Biochemist: The target is a bacterial polymerase beta nucleotidyltransferase domain-containing protein: MLKTELCRDDDLIIETLRGALPDLAAIYRFGSTATGQAGKDSDVDIAVLPAAPLDPTFRWTLQERLAVALHRSVDLVDLLQASTVMRMQVLESAILLFDGGPAARLRFETAACSGYARLNEERRAILDQVRREGTVYGR

The starting design is an 88-residue minibinder: DDEDEELRREFEKILEEVLKAAERDEIDKEELERFYKEVLKVSSKMKGRIQSRSDDKEASEDLEDLYKYFGLLAKILKRAIEFLERQQ

Predicted complex (target, then binder):
């Protein structure tokens, strides 16, 4: 994929999502297309930080509209509903395409980092217990 | 290990301070820059400890996880600072 094609794609992503979601705090592109590891067949991974959690049917509709517009498979993530792990995966590789609410975005990103740190502390404590006891319990 | 727990508390304190700053109506770029410098300073101390303990795999893995959290917080702060610079 050429860099010029990604720039055009980013503009189209921004226009489509801002047109459908007027109170967006942020739009990110993440995953392989953001890290430079994408091939031509790679999905375009897109995340949004909306004002309120998206209806799942509406999110799917936006995902399909983006896929049609970009002529590529799209995975659209609603960060308000994403798991702690998914939030961190997004933020680790993200290119920020649009920032409509810098304070809200900073709050969200910092809270996601805090939640991930807390989750890993809990998992570490569980894994240490499993190693000491030699048993299989849930995470 | 007391020193590892001190570094975890430093991370948690910086996170809390960043969250408090983000709750204000207006974000102060100079404040974010101070947080960013502090994150880099603590991250450097963490890297040094990881390198000095490379022969203790379990201790190194715990510190490497914490180092990753500092790295992410640095990215978060830099993204916010860069946005504020473009607004000016």
């Amino acid at each position: 994929m050429l860099k010029t094609e990604l720039c055009r794609d980013d503009d189209l992503i921004i226009e489509t999502l801002r047109g459908a979601l007027p109170d967006l705090a942020a739009i990110y592109r993440f995953g392989s297309t953001a890290t430079g590891q994408a091939g031509k067949d790679s999905d375009v991974d897109i995340a949004v930080l909306p004002a309120a959690p998206l209806d799942p049917t509406f999110r799917w509709t936006l995902q399909e509209r983006l896929a049609v517009a970009l002529h590529r498979s799209v995975d659209l993530v609603d960060l308000l509903q994403a798991s702690t792990v998914m939030r961190m995966q997004v933020l680790e590789s993200a290119i920020l395409l649009f920032d409509g609410g810098p304070a809200a975005r900073l709050r969200f990103e910092t809270a996601a980092c805090s939640g991930y740190a807390r989750l890993n502390e809990e998992r570490r404590a569980i894994l240490d217990q499993v190693r000491r006891e030699g048993t299989v319990y849930g995470r | 290990d007391d020193e590892d727990e001190e570094l975890r508390r430093e991370f948690e304190k910086i996170l809390e301070e960043v969250l408090k700053a983000a709750e204000r109506d207006e974000i102060d770029k100079e404040e974010l820059e101070r947080f960013y410098k502090e994150v880099l300073k603590v991250s450097s101390k963490m890297k040094g400890r990881i390198q000095s303990r490379s022969d203790d795999k379990e201790a190194s893995e715990d510190l490497e996880d914490l180092y990753k959290y500092f790295g992410l917080l640095a990215k978060i702060l830099k993204r916010a600072i860069e946005f504020l610079e473009r607004q000016q």

Where do they meet?

Structural biologist: Binder helices 1 and 3 lie against a mostly helical site, around target residues Met88 to Leu96 and Pro102 to Arg124, where hydrophobic patches sit among charged side chains. All structures and binding effects discussed here are computed, not measured.

Biochemist: What does F83Y do in the binder's helix 3?

Structural biologist: It ranks worse than the start. Phe83 rests against target Asp99 and Pro102, whereas tyrosine keeps only Pro102. Binder Leu72 also loses target Cys113, so the added hydroxyl may shift how the helix sits.

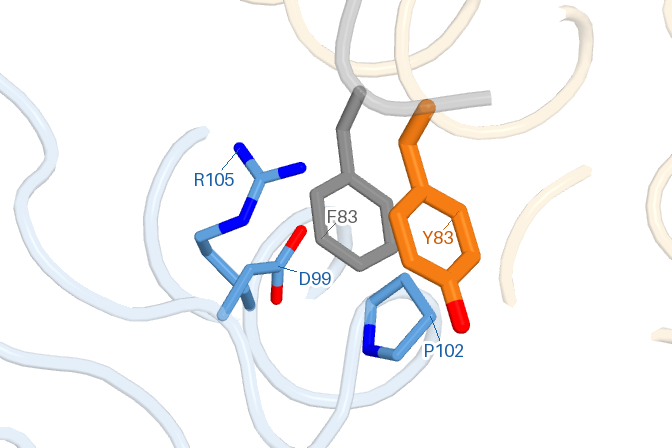
F83Y beside target Asp99, Pro102 and Arg105, with the old side chain gray, the new one orange and target residues blue. Dashes in these pictures mark polar contacts in a single prediction; a bond that most other predictions lack is treated as absent in the text.

Biochemist: What about A22I/I76N?

Structural biologist: The pair is predicted to be very damaging. Ala22 in helix 1 originally meets target Leu106 and Arg107, and Ile76 in helix 3 meets target Glu109. The variant cannot be placed reliably on the target, so there are no new contacts to interpret.

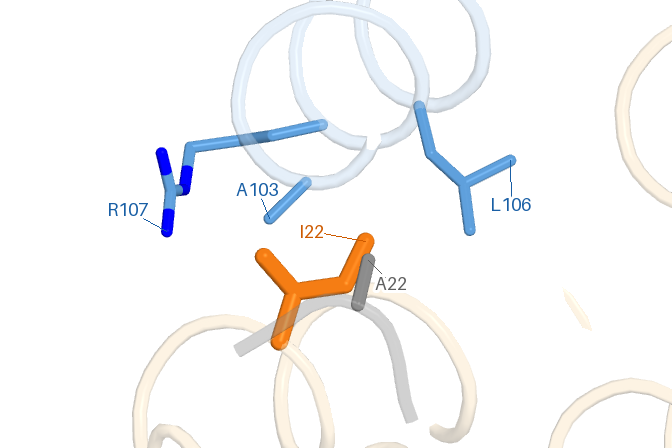
A22I with target Ala103, Leu106 and Arg107.

Biochemist: And A22V alone?

Structural biologist: Predicted binding is much weaker. Valine still touches target Leu106 and Arg107, but the backbone hydrogen bond to Arg107 disappears, as do contacts from binder Leu15 and Leu32. A branched side chain probably prevents the close approach that alanine allows.

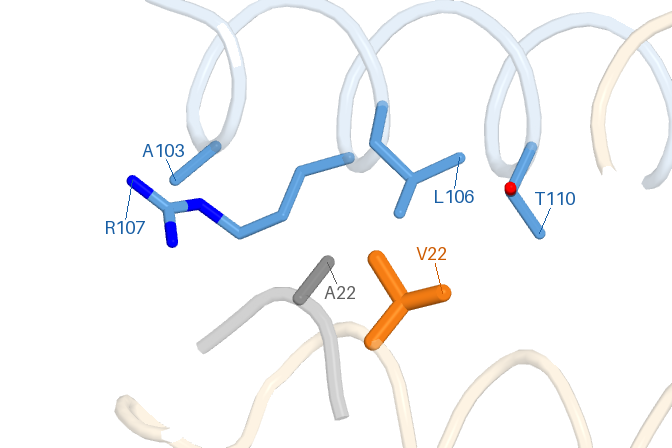
A22V among target Ala103, Leu106, Arg107 and Thr110.

Biochemist: How does R79N fare in helix 3?

Structural biologist: It ranks worse. Arg79 lies against target Leu96 and forms a salt bridge with target Glu109, despite the like charge of target Arg105 nearby. Asparagine, short and neutral, loses both interactions and only grazes Arg105.

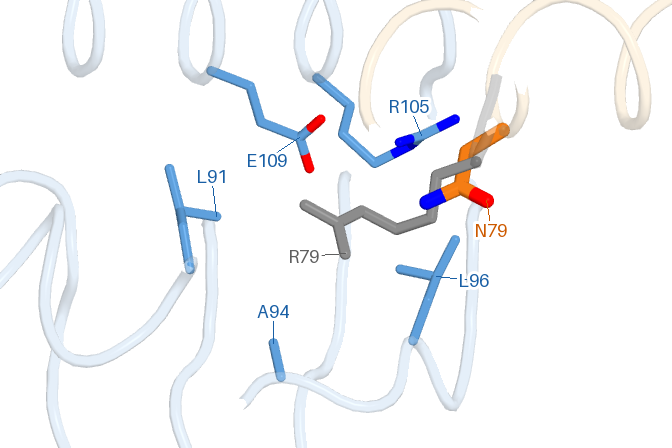
R79N with target Leu96, Arg105 and Glu109.

Biochemist: What happens with R79K?

Structural biologist: Predicted binding is weaker here too. Lysine keeps the charge yet misses target Leu96 and Glu109. As with asparagine, binder Lys75 loses its hydrogen bond to the target Glu92 backbone. Arginine's reach and broad guanidinium group seem to matter beyond charge alone.

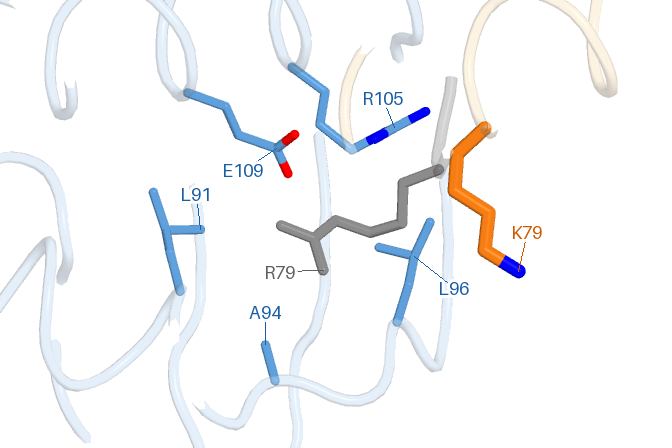
R79K with target Leu96, Arg105 and Glu109.

Biochemist: And L72R, on the same helix?

Structural biologist: It ranks far worse. Leu72 sits against target Met88, Leu91 and Cys113, and with arginine no dependable binding arrangement emerges. Putting a charge into that hydrophobic patch is a likely cost.

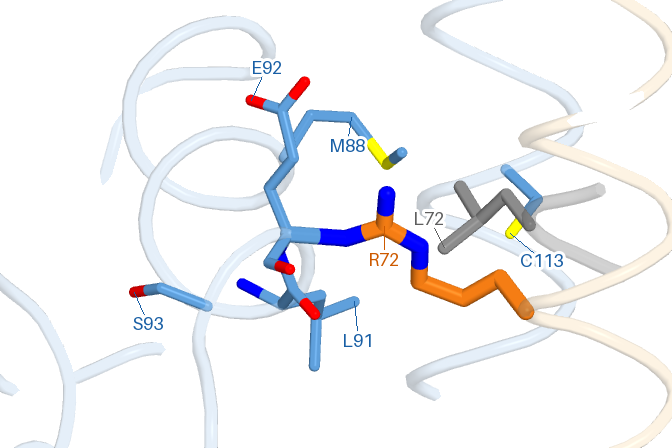
L72R near target Met88, Leu91, Glu92 and Cys113.

Biochemist: What does A80Y do?

Structural biologist: It is predicted to be advantageous and becomes the current lead. Ala80, in helix 3, reaches only target Leu106, while tyrosine also covers target Pro102 and Ala103. The ring appears to fill unused nonpolar surface, outweighing the lost contact between binder Leu32 and target Leu106.

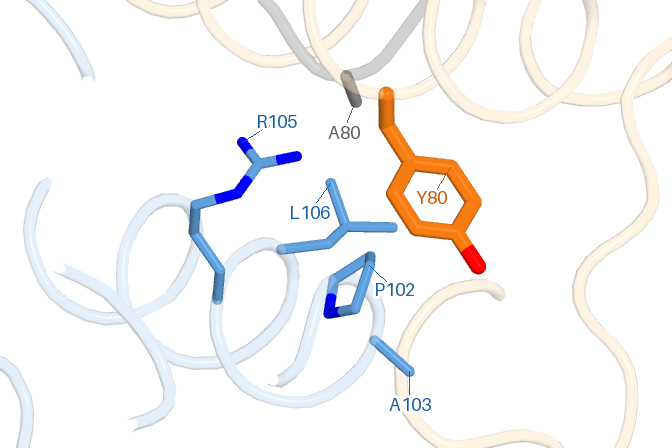
A80Y with target Pro102, Ala103 and Leu106.

Biochemist: On that background, what about R8E/K75F?

Structural biologist: Predicted binding is much weaker. In helix 1, Glu8 replaces Arg8's like-charge contact with target Arg124 by a salt bridge. In helix 3, Lys75 lightly brushes target Leu91 and Glu92, while phenylalanine finds no lasting partner. These contacts don't explain so large a drop, but a new salt bridge clearly guarantees nothing.

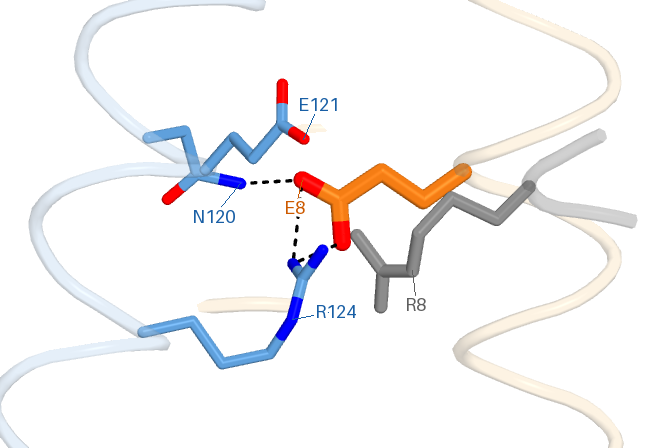
R8E near target Asn120, Glu121 and Arg124.

Biochemist: How does E61D/Y69M compare?

Structural biologist: It ranks better, so both helix 3 mutations join A80Y in the current lead. Tyr69 touches target Tyr116, and methionine adds target Ala117. Binder Lys75 gains a hydrogen bond to the target Leu91 backbone, though binder Lys68 loses its salt bridge with target Glu92. Flexible methionine may fit better, but Asp61 could contribute, even though position 61 has no stable target contact before or after.

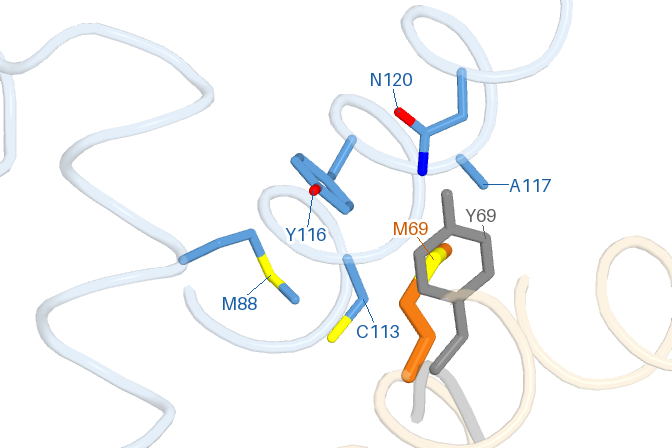
Y69M with target Tyr116, Ala117 and Asn120.

Biochemist: What comes of L15F/I27L?

Structural biologist: This variant ranks far worse. Phe15 in helix 1 keeps target Cys113 and Ser114 and adds Thr110, while the binder's loop residue 27 stays on target Leu106. However, hydrogen bonds vanish from binder Ala22 to target Arg107 and from binder Lys75 to target Leu91. The larger ring might wedge the surfaces apart, although neither mutation is isolated.

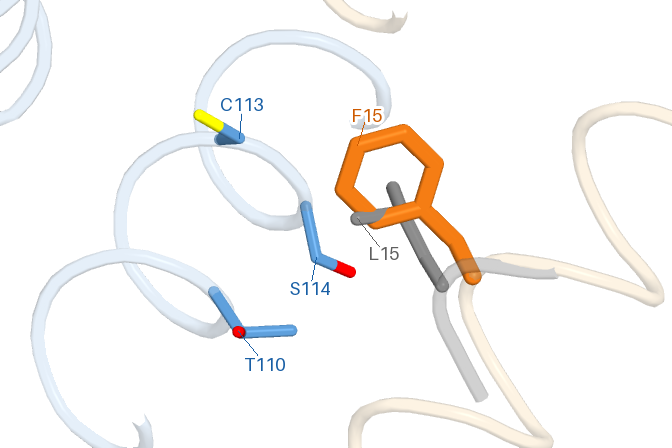
L15F against target Thr110, Cys113 and Ser114.

Biochemist: And I76Y/Y80H?

Structural biologist: Together they are predicted to be damaging. Tyr76 touches target Glu109 just as isoleucine does, while His80 keeps target Pro102 and Leu106 but gives up Ala103. Binder Leu72 also loses target Met88. Either extra bulk at 76 or reduced coverage at 80 could be responsible.

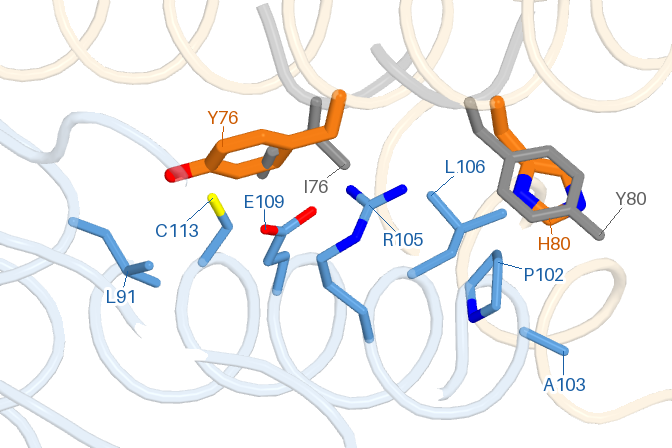
I76Y/Y80H with target Pro102, Ala103, Leu106 and Glu109.

Biochemist: Where does L15I/M69V land?

Structural biologist: It is predicted to be tolerated, ranking about level, and the current lead stays. Ile15 retains target Cys113 and Ser114, and Val69 keeps target Tyr116 while trading Ala117 for Cys113. Binder Arg79 loses its salt bridge and Lys75 its bond to target Leu91, so neither seems indispensable here.

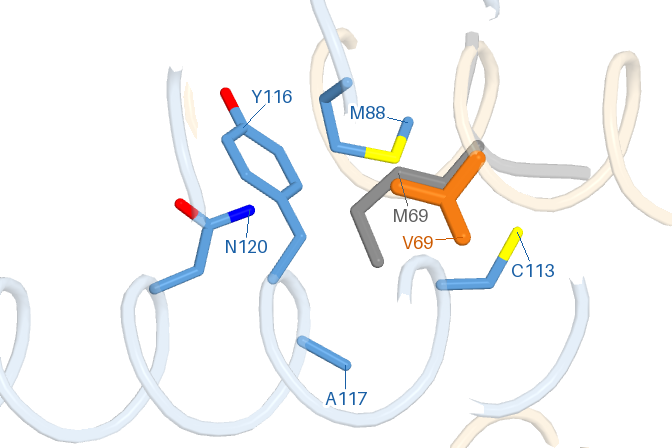
M69V near target Cys113, Tyr116 and Ala117.

Biochemist: What about M69F/K75M?

Structural biologist: Predicted binding is weaker. Phe69 holds target Tyr116 and swaps Ala117 for Met88. Met75 has no amino group to replace lysine's hydrogen bonds to the target backbone at Leu91 and Ala94, and makes no persistent contact. That loss may matter, as may the return of a ring at 69.

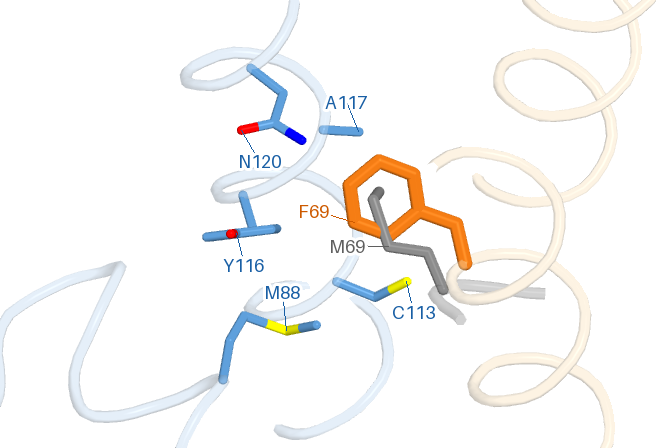
M69F near target Met88, Tyr116 and Ala117.

Biochemist: How does V18L do in helix 1?

Structural biologist: It ranks worse. Both side chains touch target Thr110, but with leucine, binder Ala22 and Lys75 lose their hydrogen bonds to target Arg107 and Leu91, respectively. This echoes L15F/I27L and suggests that this face of helix 1 has little spare room.

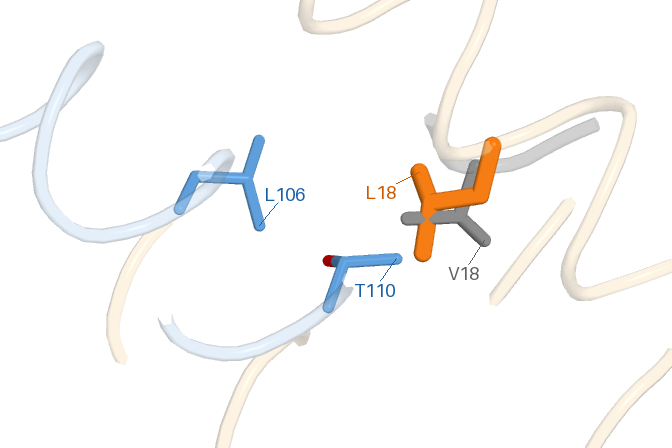
V18L beside target Leu106 and Thr110.

Biochemist: And E58Q in helix 3?

Structural biologist: Predicted binding is essentially unchanged, and the mutation isn't carried forward. Glu58 forms a salt bridge with target Arg131, which neutral glutamine only skims. That peripheral charge pair apparently contributes little.

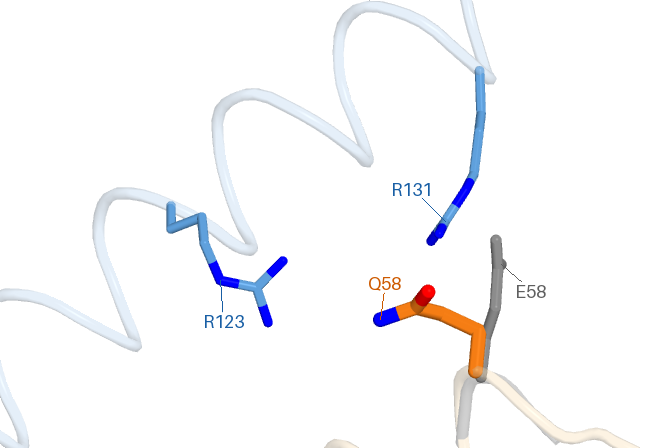
E58Q with target Arg123 and Arg131.

Biochemist: What does E58D/L72R give?

Structural biologist: The combination ranks worse. Shorter Asp58 loses the bridge to target Arg131. Arg72 keeps target Met88 and forms a salt bridge with target Glu92, but leaves Leu91 and Cys113. Since losing the Arg131 bridge is tolerated in E58Q, the lost hydrophobic packing is the likelier cause.

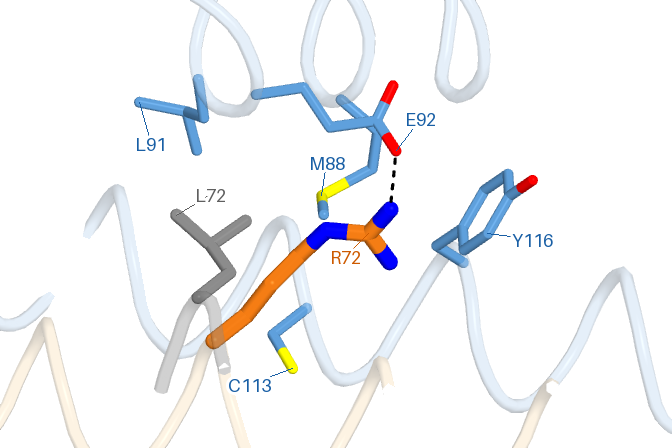
L72R among target Met88, Leu91, Glu92 and Cys113.

Biochemist: And L19I/F83Y?

Structural biologist: Predicted binding is stronger, making this the current lead. Leu19 in helix 1 rests on target Thr110 and Ala111, whereas isoleucine only grazes Thr110 and Ser114. Tyr83 keeps phenylalanine's contact with target Pro102. Binder Leu15 gains target Thr110 as Val18 loses it, and binder Ala22 stops packing against target Arg107. The contacts don't readily explain the gain. F83Y alone ranks worse in the starting design, so Ile19 or the changed background may make the difference.

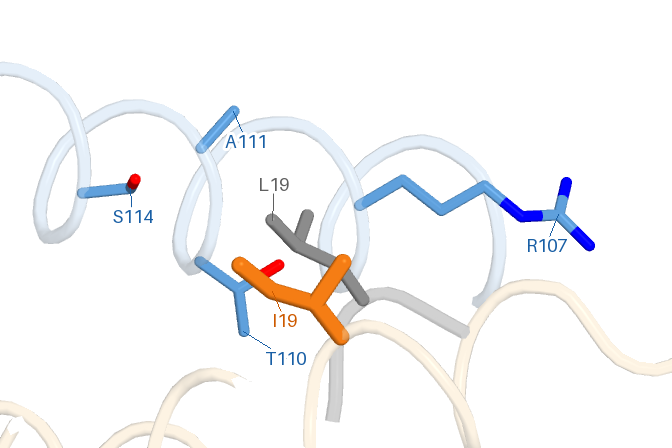
L19I with target Thr110, Ala111 and Ser114.

Biochemist: Which design ranks best overall?

Structural biologist: The one carrying L19I/E61D/Y69M/A80Y/F83Y, which ranks far better than the start and has a confidently predicted interface: DDEDEELRREFEKILEEVIKAAERDEIDKEELERFYKEVLKVSSKMKGRIQSRSDDKEASDDLEDLYKMFGLLAKILKRYIEYLERQQ

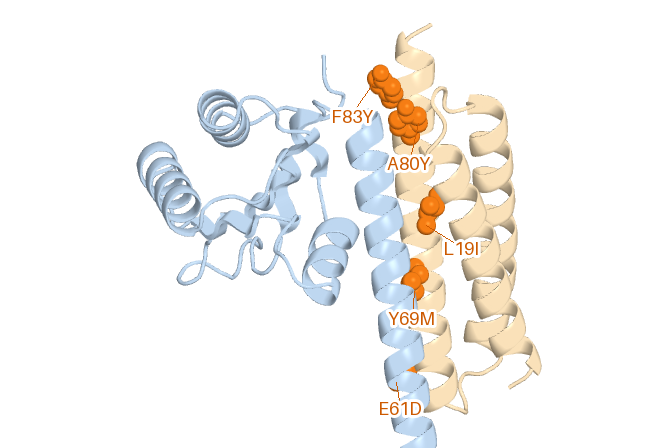
The whole final complex, with the target pale blue, the binder pale orange and side chains that differ from the start as orange spheres.

Biochemist: So what does this target want from a binder?

Structural biologist: The predictions favor nonpolar coverage along binder helix 3: leucine at 72 against target Met88, Leu91 and Cys113, and tyrosine at 80 across target Pro102, Ala103 and Leu106. Methionine at 69 suits target Tyr116 and Ala117, with valine tolerated alongside L15I. Like binder Ile19 and Tyr83, though, Met69 is supported only as part of a pair.

Beside that packing, they favor arginine at 79, long enough to reach target Leu96 and Glu109. The best design also keeps Lys75 bonded to the target backbone, Ile76 against target Glu109, and Asp65, never varied, hydrogen-bonded to target Tyr116 and Asn120.

On helix 1, they favor a close fit: alanine at 22 with its backbone bond to target Arg107, valine at 18, and an aliphatic residue at 15 over target Cys113 and Ser114. They argue against enlarging those three side chains, shortening binder Arg79, or putting a charge at 72, even when it offers a new salt bridge.